How does a small helical protein hold on to a surface that is both greasy and charged? The target here is a bacterial Fido domain-containing protein, and the site mixes nonpolar helix faces with glutamates and arginines. A binder has to cover the former without stranding the latter away from water.

Here is the target: MMRYLTVEEVILIHEYVLQLYGGVPGIRSIALLESAVHRPVTSFGGSDLYLSVFDKSASLIHAIIKNHPFVDGNKRTAIVSGIVFLRMNKYKLVVSEKRLIKLALDIADSEISLDDLSEFLKSYSVFK

And here is the starting design, a 64-residue minibinder with two helices: MRRRFDPNESLNERLAEFFDEAAELLREAYMRFGRRLGMSPEEAERRFERAFRRLRRAFSALPD

Modelled complex:
């Protein structure tokens, strides 16, 4: 039922980000990339740590930014990955790109919690 | 009335356009990645096709 991004899909998203916004190509750490991409399915004792689609999307965005797995484009790759994750799960995020970039900066500077990010995504998403 | 649907150029629309138009560029980038990891061309192609199809479908299935 819940659809998740794969490492392969995030690599393609990263290439999109580089083509549109520029930056130095490369994966700094494949292990950190895998860790970030798999964050939404983290579980303990058979129970998911992140329950809602918005919690899962927030965990993905946060992990890509904090793990910094690419040479460049981590913030934008995280944001686009979150948007793609939501769309795969029937939600369209309706908020300006400028607002999303500020959000990514706040995550990188530890100015926003995962709970606040999840609530932001929920507030700006429309079900299809 | 519908503030969330206020018309502006959205990242969603740009992503949909890109994935419709950029298949060969994305394939080339992924094949380079696959070669760097020692992945056979056949495996890299299979993984690319699966990933690209899933991404393209995610954007093609949402009306605007």
């Amino acid at each position: 039922m819940m659809r998740y991004l794969t490492v392969e899909e995030v690599i393609l998203i990263h290439e999109y980000v580089l083509q549109l916004y520029g930056g130095v190509p490369g994966i700094r750490s494949i292990a950190l990339l895998e860790s970030a991409v798999h964050r939404p399915v983290t579980s303990f004792g058979g129970s998911d740590l992140y329950l809602s689609v918005f919690d899962k999307s927030a965990s993905l965005i946060h992990a890509i930014i904090k793990n910094h797995p690419f040479v460049d484009g981590n913030k934008r790759t995280a944001i686009v990955s979150g948007i793609v994750f939501l769309r795969m799960n029937k939600y369209k995020l309706v908020v300006s790109e400028k607002r999303l970039i500020k959000l990514a900066l706040d995550i990188a500077d530890s100015e926003i919690s995962l709970d606040d990010l999840s609530e932001f995504l929920k507030s700006y998403s429309v079900f299809k | 009335m519908r503030r969330r649907f206020d018309p502006n150029e959205s990242l969603n629309e740009r992503l949909a356009e890109f994935f419709d138009e950029a298949a060969e560029l994305l394939r080339e980038a992924y094949m380079r990645f696959g070669r760097r990891l020692g992945m056979s061309p056949e495996e890299a192609e299979r993984r690319f096709e699966r990933a690209f199809r899933r991404l393209r479908r995610a954007f093609s299935a949402l009306p605007d």

Every structure and outcome that follows is computed from a model of the interface, not measured. Mutations are always in the binder, and each variant is built on, and compared with, the best design so far.

We begin with A51E/F59W/L62M. Binder A51 rests against target E8 and E9, F59 lies on target V84 and R87, and L62 has no stable partner. The variant ranks far lower, and the model cannot place it reliably. A carboxylate beside two glutamates is a natural suspect, though three changes came together.

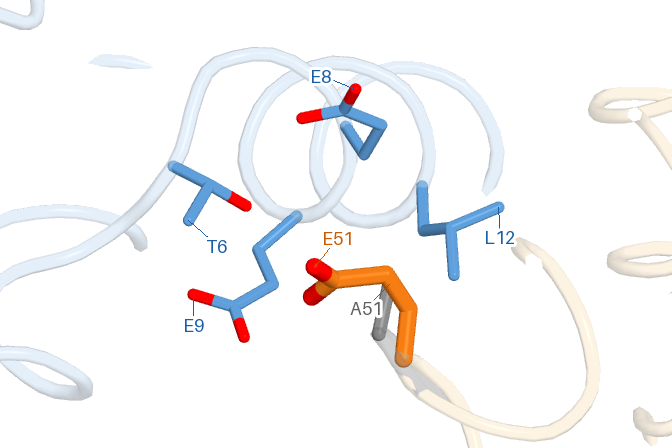
A51E, with the variant laid onto the earlier pose, near target E8, E9 and L12; old side chains are gray, new ones orange and target residues blue. Only one of the repeated predictions is pictured each time, with dashes for its possible hydrogen bonds; some don't hold up in repeat predictions, and the text doesn't count them.

F5Y/F59W/P63D changes the same phenylalanine on target V84 and R87, along with two loop residues that make no lasting contact. It ranks about level, and we leave it. W59 keeps both partners, so tryptophan can apparently fit here, which suggests it was not the sole trouble before.

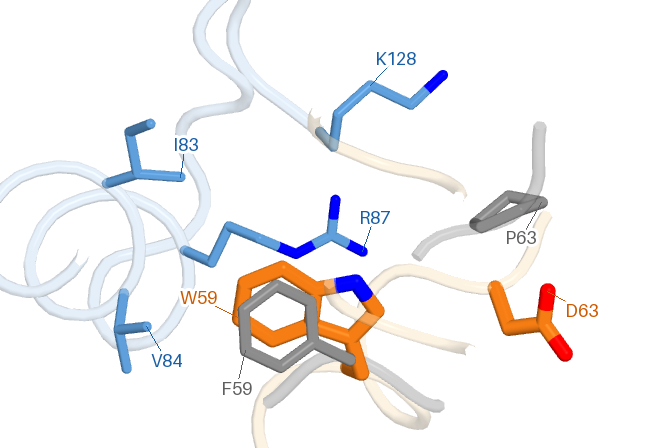
F59W and P63D, with target V84, R87 and K128.

In L15Y/F33H/A58L, the old leucine touches target Y16 and V80, the phenylalanine covers target I11 and I27, and the alanine has a backbone hydrogen bond with target R87. The result ranks much lower, with no trustworthy placement. Added polarity at nonpolar contacts, or added bulk, could be responsible.

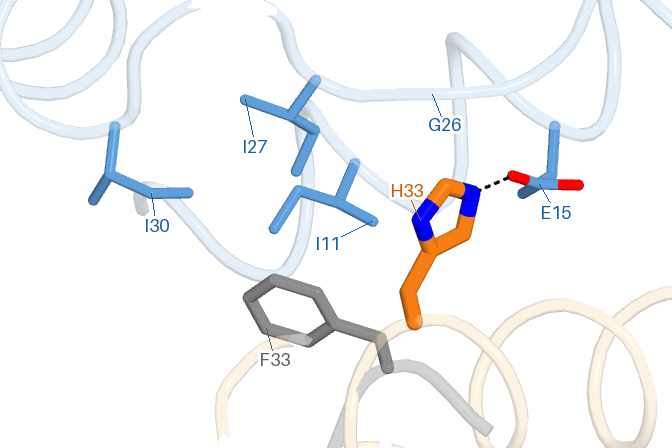
F33H, with target I11, I27 and I30.

Next comes L25P/L37Q/D64E. Binder L25 grazes target Q19, L37 leans on target I30, and D64 is free. This ranks far higher and becomes the best design so far. P25 brushes target E15 and Q19, Q37 only skims I30, and binder Y30 gains target I11, while binder N12 loses its hydrogen bond to target R87. These modest shifts do not explain so large a gain. Proline usually disturbs a helix and might alter how this one sits, but its effect is not isolated.

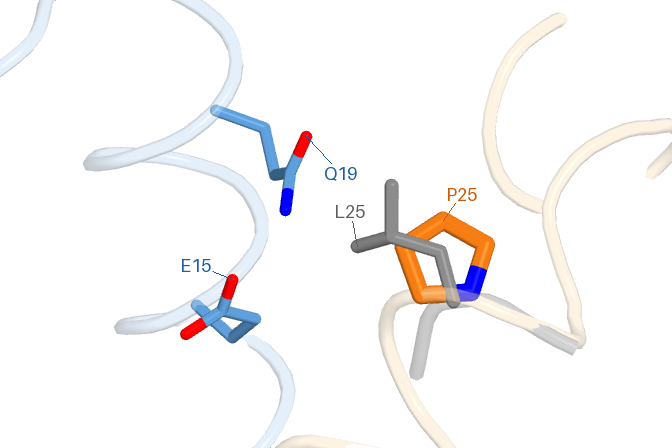
L25P, with target E15 and Q19.

F18I/Q37N/F48W alters residues that meet target Y16, I30 (lightly) and L12, respectively. It ranks far lower, and no dependable complex emerges. Tryptophan may crowd L12, or the branched isoleucine may sit poorly by Y16.

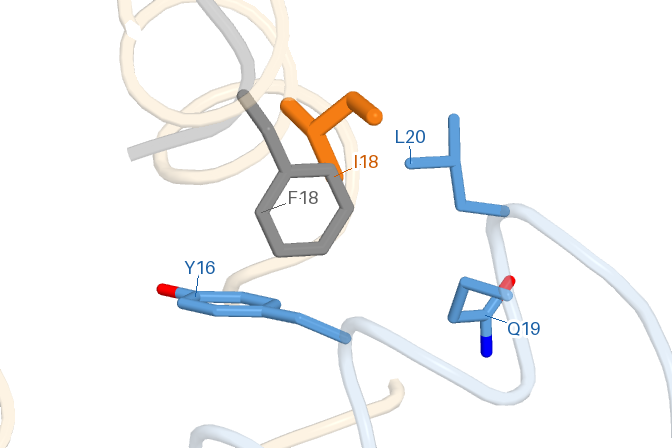
F18I, with target Y16, Q19 and L20.

With A29E/F52W/F59I, we replace an alanine against target E15, a phenylalanine just reaching target L12, and the ring on target V84 and R87. The design falls far lower in rank. E29 puts negative charge next to E15, W52 still hardly meets L12, and I59 loses hold of the target. Both repulsion and lost packing are plausible costs.

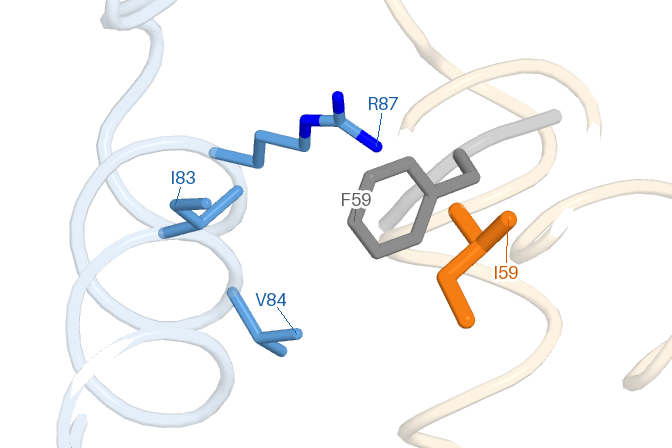
F59I, with target I83, V84 and R87.

F59Y changes only that ring on target V84 and R87. It ranks lower. Tyrosine keeps the same partners, so the contacts offer no explanation; perhaps its hydroxyl is costly to bury beside valine.

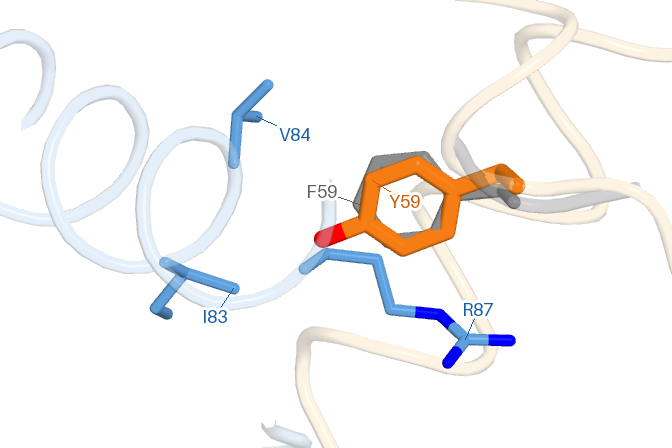
F59Y, with target I83, V84 and R87.

Now take L11Q, where the leucine sits against target I83. The ranking is essentially unchanged, and leucine stays. Glutamine touches target V80 and I83 and hydrogen-bonds to target Y16, which may just repay the cost of taking its amide out of water.

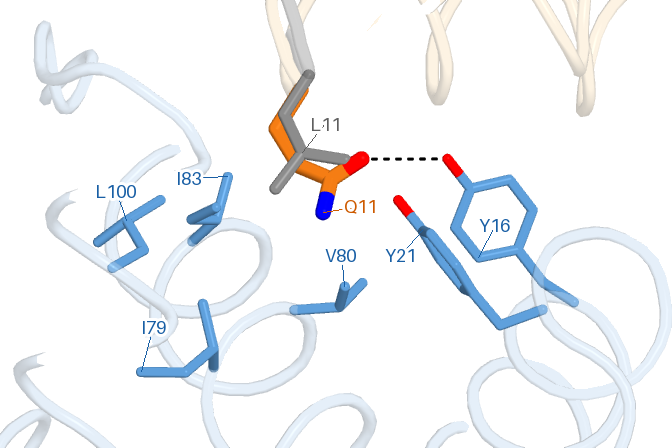
L11Q, with target Y16, V80 and I83.

In Q37I/A58I/L62E, Q37 is at the fringe of target I30, A58 meets target M88 and bonds through its backbone to target R87, and L62 now lies along R87. This variant ranks lower. I37 remains marginal, I58 touches R87 and M88 without the hydrogen bond, and E62 forms no salt bridge with R87. Binder R14 also loses its bond to target Y21. Together, these losses may account for the drop.

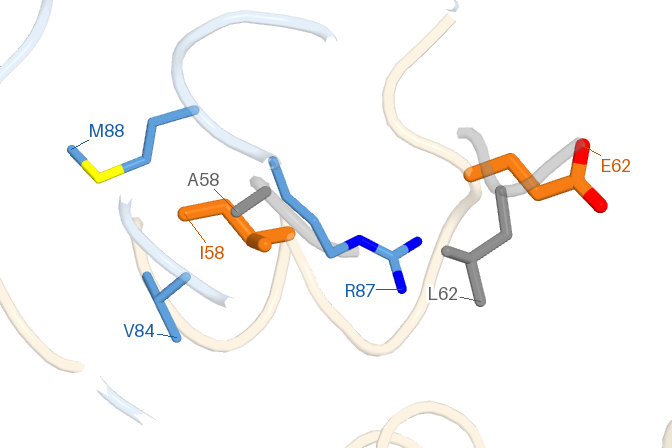
A58I and L62E, with target V84, R87 and M88.

F18N swaps a ring lying on target Y16 for a small amide. It ranks higher, and we carry it forward. N18 touches target Y16 and L20, binder L15 and F19 gain backbone hydrogen bonds with Y16, and F19 also settles against it. The smaller residue probably lets this stretch of helix close in around the tyrosine.

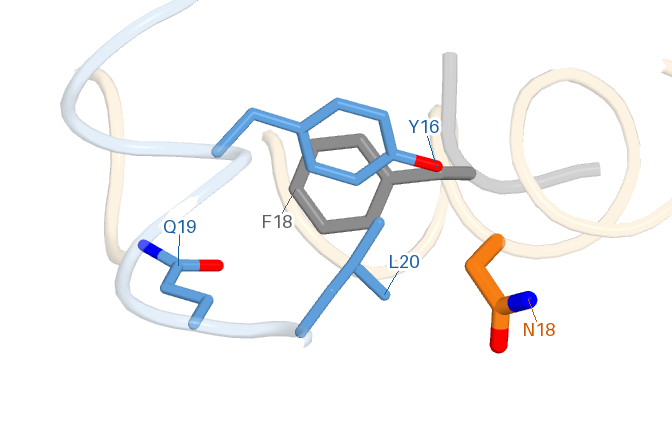
F18N, with target Y16, Q19 and L20.

What about N12D? The asparagine at this stage hydrogen-bonds to target R87 and to the backbone of target L93. The variant ranks much the same and is not kept. Aspartate forms a salt bridge with R87 but gives up the L93 bond, apparently an even trade.

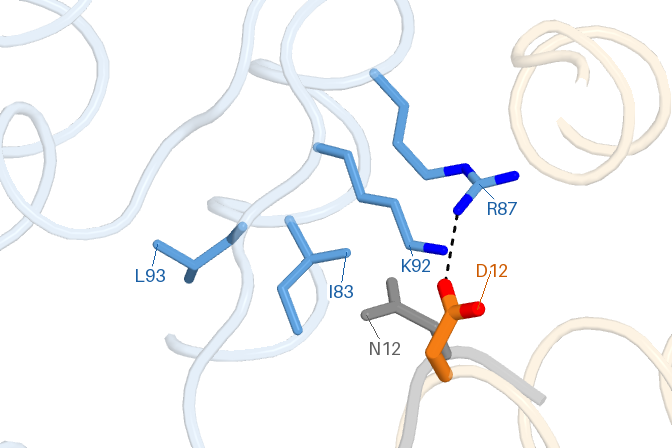
N12D, with target R87, K92 and L93.

F5H/F59L/L62V changes the unengaged F5, the ring now on target Y16 and V84, and the leucine on target R87. The rank barely moves, so the design stays as it was. L59 has a backbone hydrogen bond with R87, while H5 and V62 find no partner. An aromatic ring at 59 seems dispensable, at least in this combination.

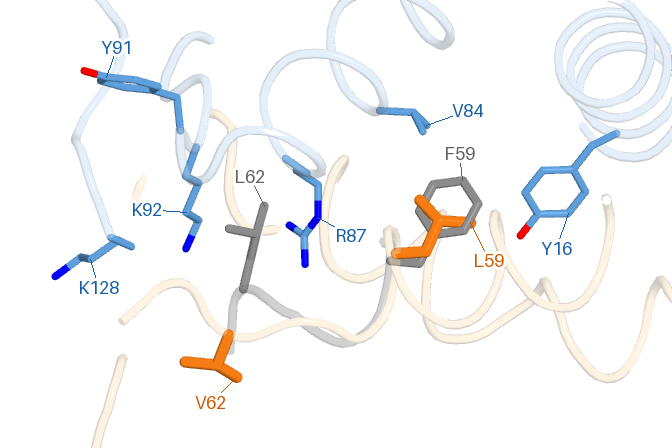
F59L and L62V, with target Y16, V84 and R87.

F5A/F59D/L62Q revisits the same positions, with the same starting contacts. This time the variant ranks far lower. D59 only grazes target R87, and A5 and Q62 touch nothing consistently. Since leucine was tolerated at 59, placing a charge by the nonpolar patch is a likely cost, though it is not tested alone.

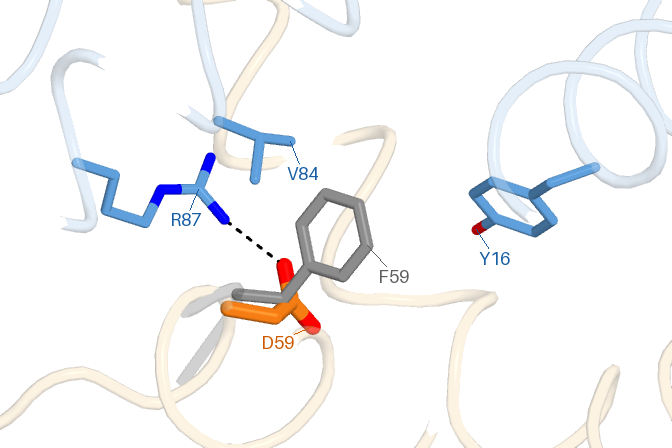
F59D, with target Y16, V84 and R87.

A51E now appears by itself, replacing a methyl group tucked against target E8, E9 and L12. It ranks lower. The glutamate still touches E8 and E9, but its charge lies close to that of E9, and binder R54 ends up near the like-charged target R3. This supports our early suspicion that an acid is a poor fit here.

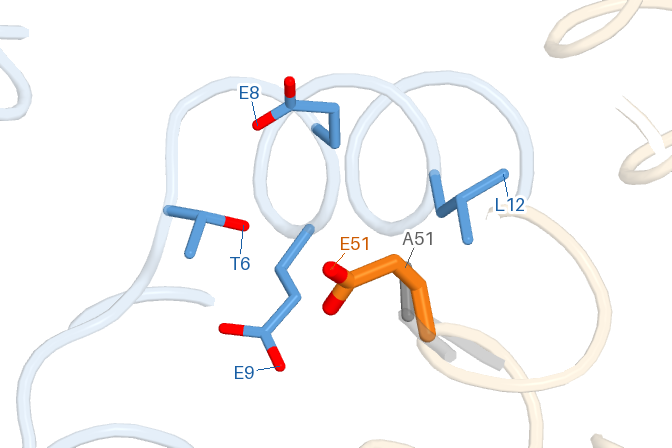
A51E, with target E8, E9 and L12.

Consider P25L/R54K/L55T. The proline touches target Q19. The arginine forms a salt bridge with target E9, bonds to the backbone of target Y4 and touches target M88, while the leucine covers target E9, L12 and I13. The variant ranks much lower, and its position on the target is uncertain. Lysine has fewer hydrogen-bond donors than arginine, threonine offers less nonpolar surface than leucine, and the proline is gone; any of these could matter.

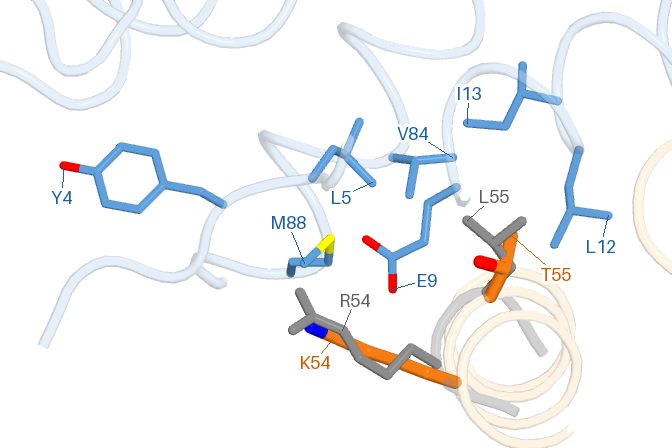
R54K and L55T, with target Y4, E9, L12 and I13.

In L26M/M39F/A58P, the leucine spans target L12, E15 and Y16, the methionine is a loop residue without a partner, and the alanine lightly meets target V84, R87 and M88. This ranks higher and is our new reference. M26 keeps the leucine's partners, F39 stays unengaged, P58 nestles against V84 and M88, and binder F59 gains target I13. A closer fit at the end of the second helix may be the reason, but credit cannot be assigned to one mutation.

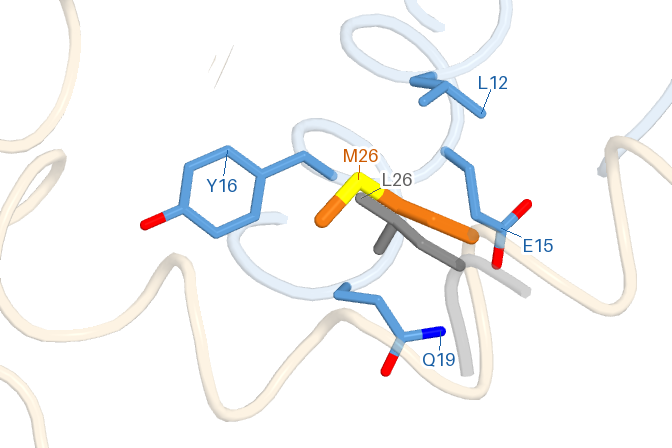
L26M, with target L12, E15 and Y16.

N12D/N18R/M26F starts from an N12 that now only brushes target I83, K92 and L93, an N18 on target Y16 and L20, and an M26 across target L12, E15 and Y16. It ranks far lower, with no reliable binding geometry. N12D was neutral in an earlier design, so the bulkier residues around Y16 are the likelier causes.

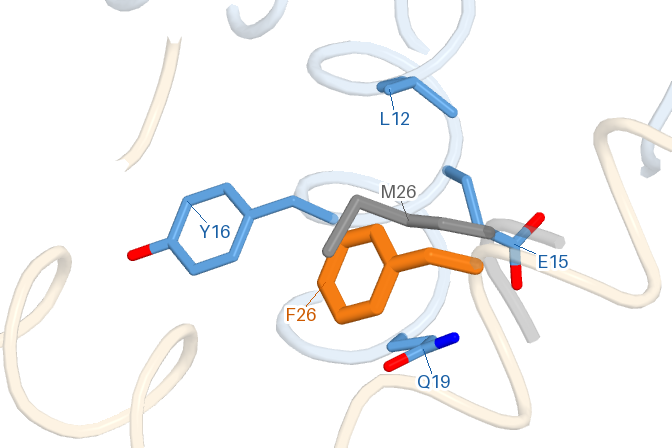
M26F, with target L12, E15 and Y16.

A51D/R54V/E64V replaces the alanine by target E8, E9 and L12, the arginine paired with target E9 and Y4, and a glutamate with a backbone hydrogen bond to target K128. Its rank is far lower, and the model settles on no convincing arrangement. Adding an acid while removing the neighbouring base plausibly works against binding at this acidic patch.

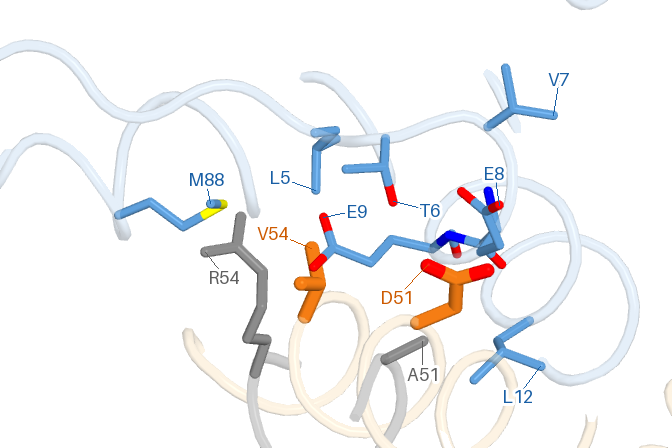
R54V and A51D, with the variant laid onto the earlier pose, near target E8, E9 and L12.

In F5Y/A29V/R32L, F5 is free, A29 rests on target E15, and R32 just reaches that glutamate. The variant ranks much lower. Y5 stays free, V29 still touches E15, and L32 loses contact. The contacts say little about why; valine may crowd the helix, or the lost positive charge may matter.

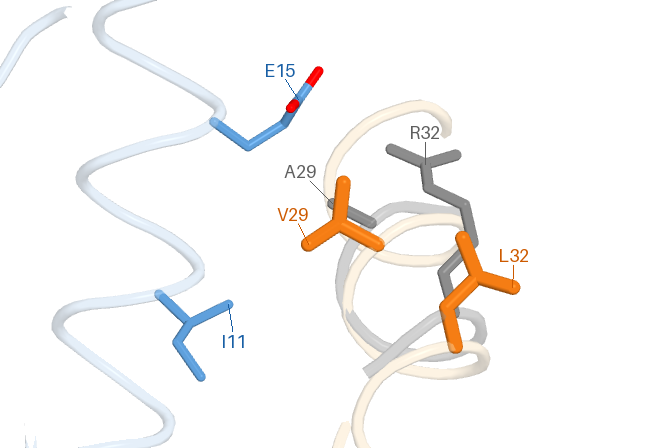
A29V and R32L, with target I11 and E15.

The best design overall therefore combines L25P/L37Q/D64E, F18N and L26M/M39F/A58P. It ranks far higher than the start, and its interface is predicted with confidence.

Its sequence is: MRRRFDPNESLNERLAENFDEAAEPMREAYMRFGRRQGFSPEEAERRFERAFRRLRRPFSALPE

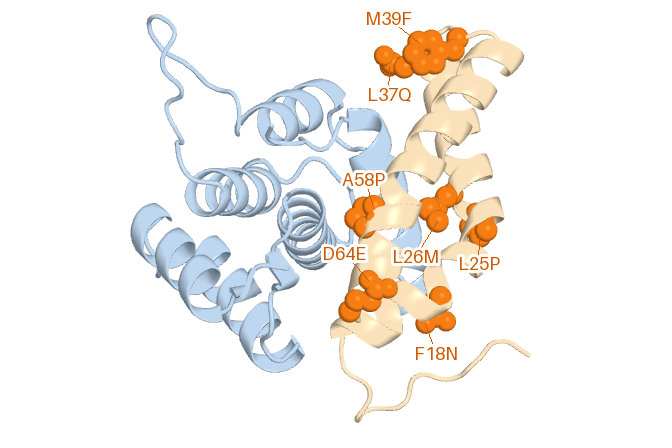
The final complex, with the target pale blue, the binder pale orange and side chains that differ from the start as orange spheres.

So what does this target want? The predictions favor nonpolar cover along its first helix: binder M26, Y30, F48 and L55 around target L12, and binder F33 over target I11, I27 and I30. At binder 59, facing target I13, Y16, V80 and V84, they favor phenylalanine, with tryptophan and leucine tolerated in combinations and tyrosine ranking lower. Beside target Y16, asparagine at binder 18 is preferred to phenylalanine. Prolines at binder 25 and 58 belong to improved designs, although neither was tested alone.

Around this core, the modelled interface pairs binder R14, R47 and R54 with target E97, E8 and E9, and keeps small alanines at binder 29 and 51, where the helices pass close to target glutamates. The predictions argue against an acid at 51 and, less directly, against acids at 29 or 59, extra bulk around target Y16, and replacing binder R54.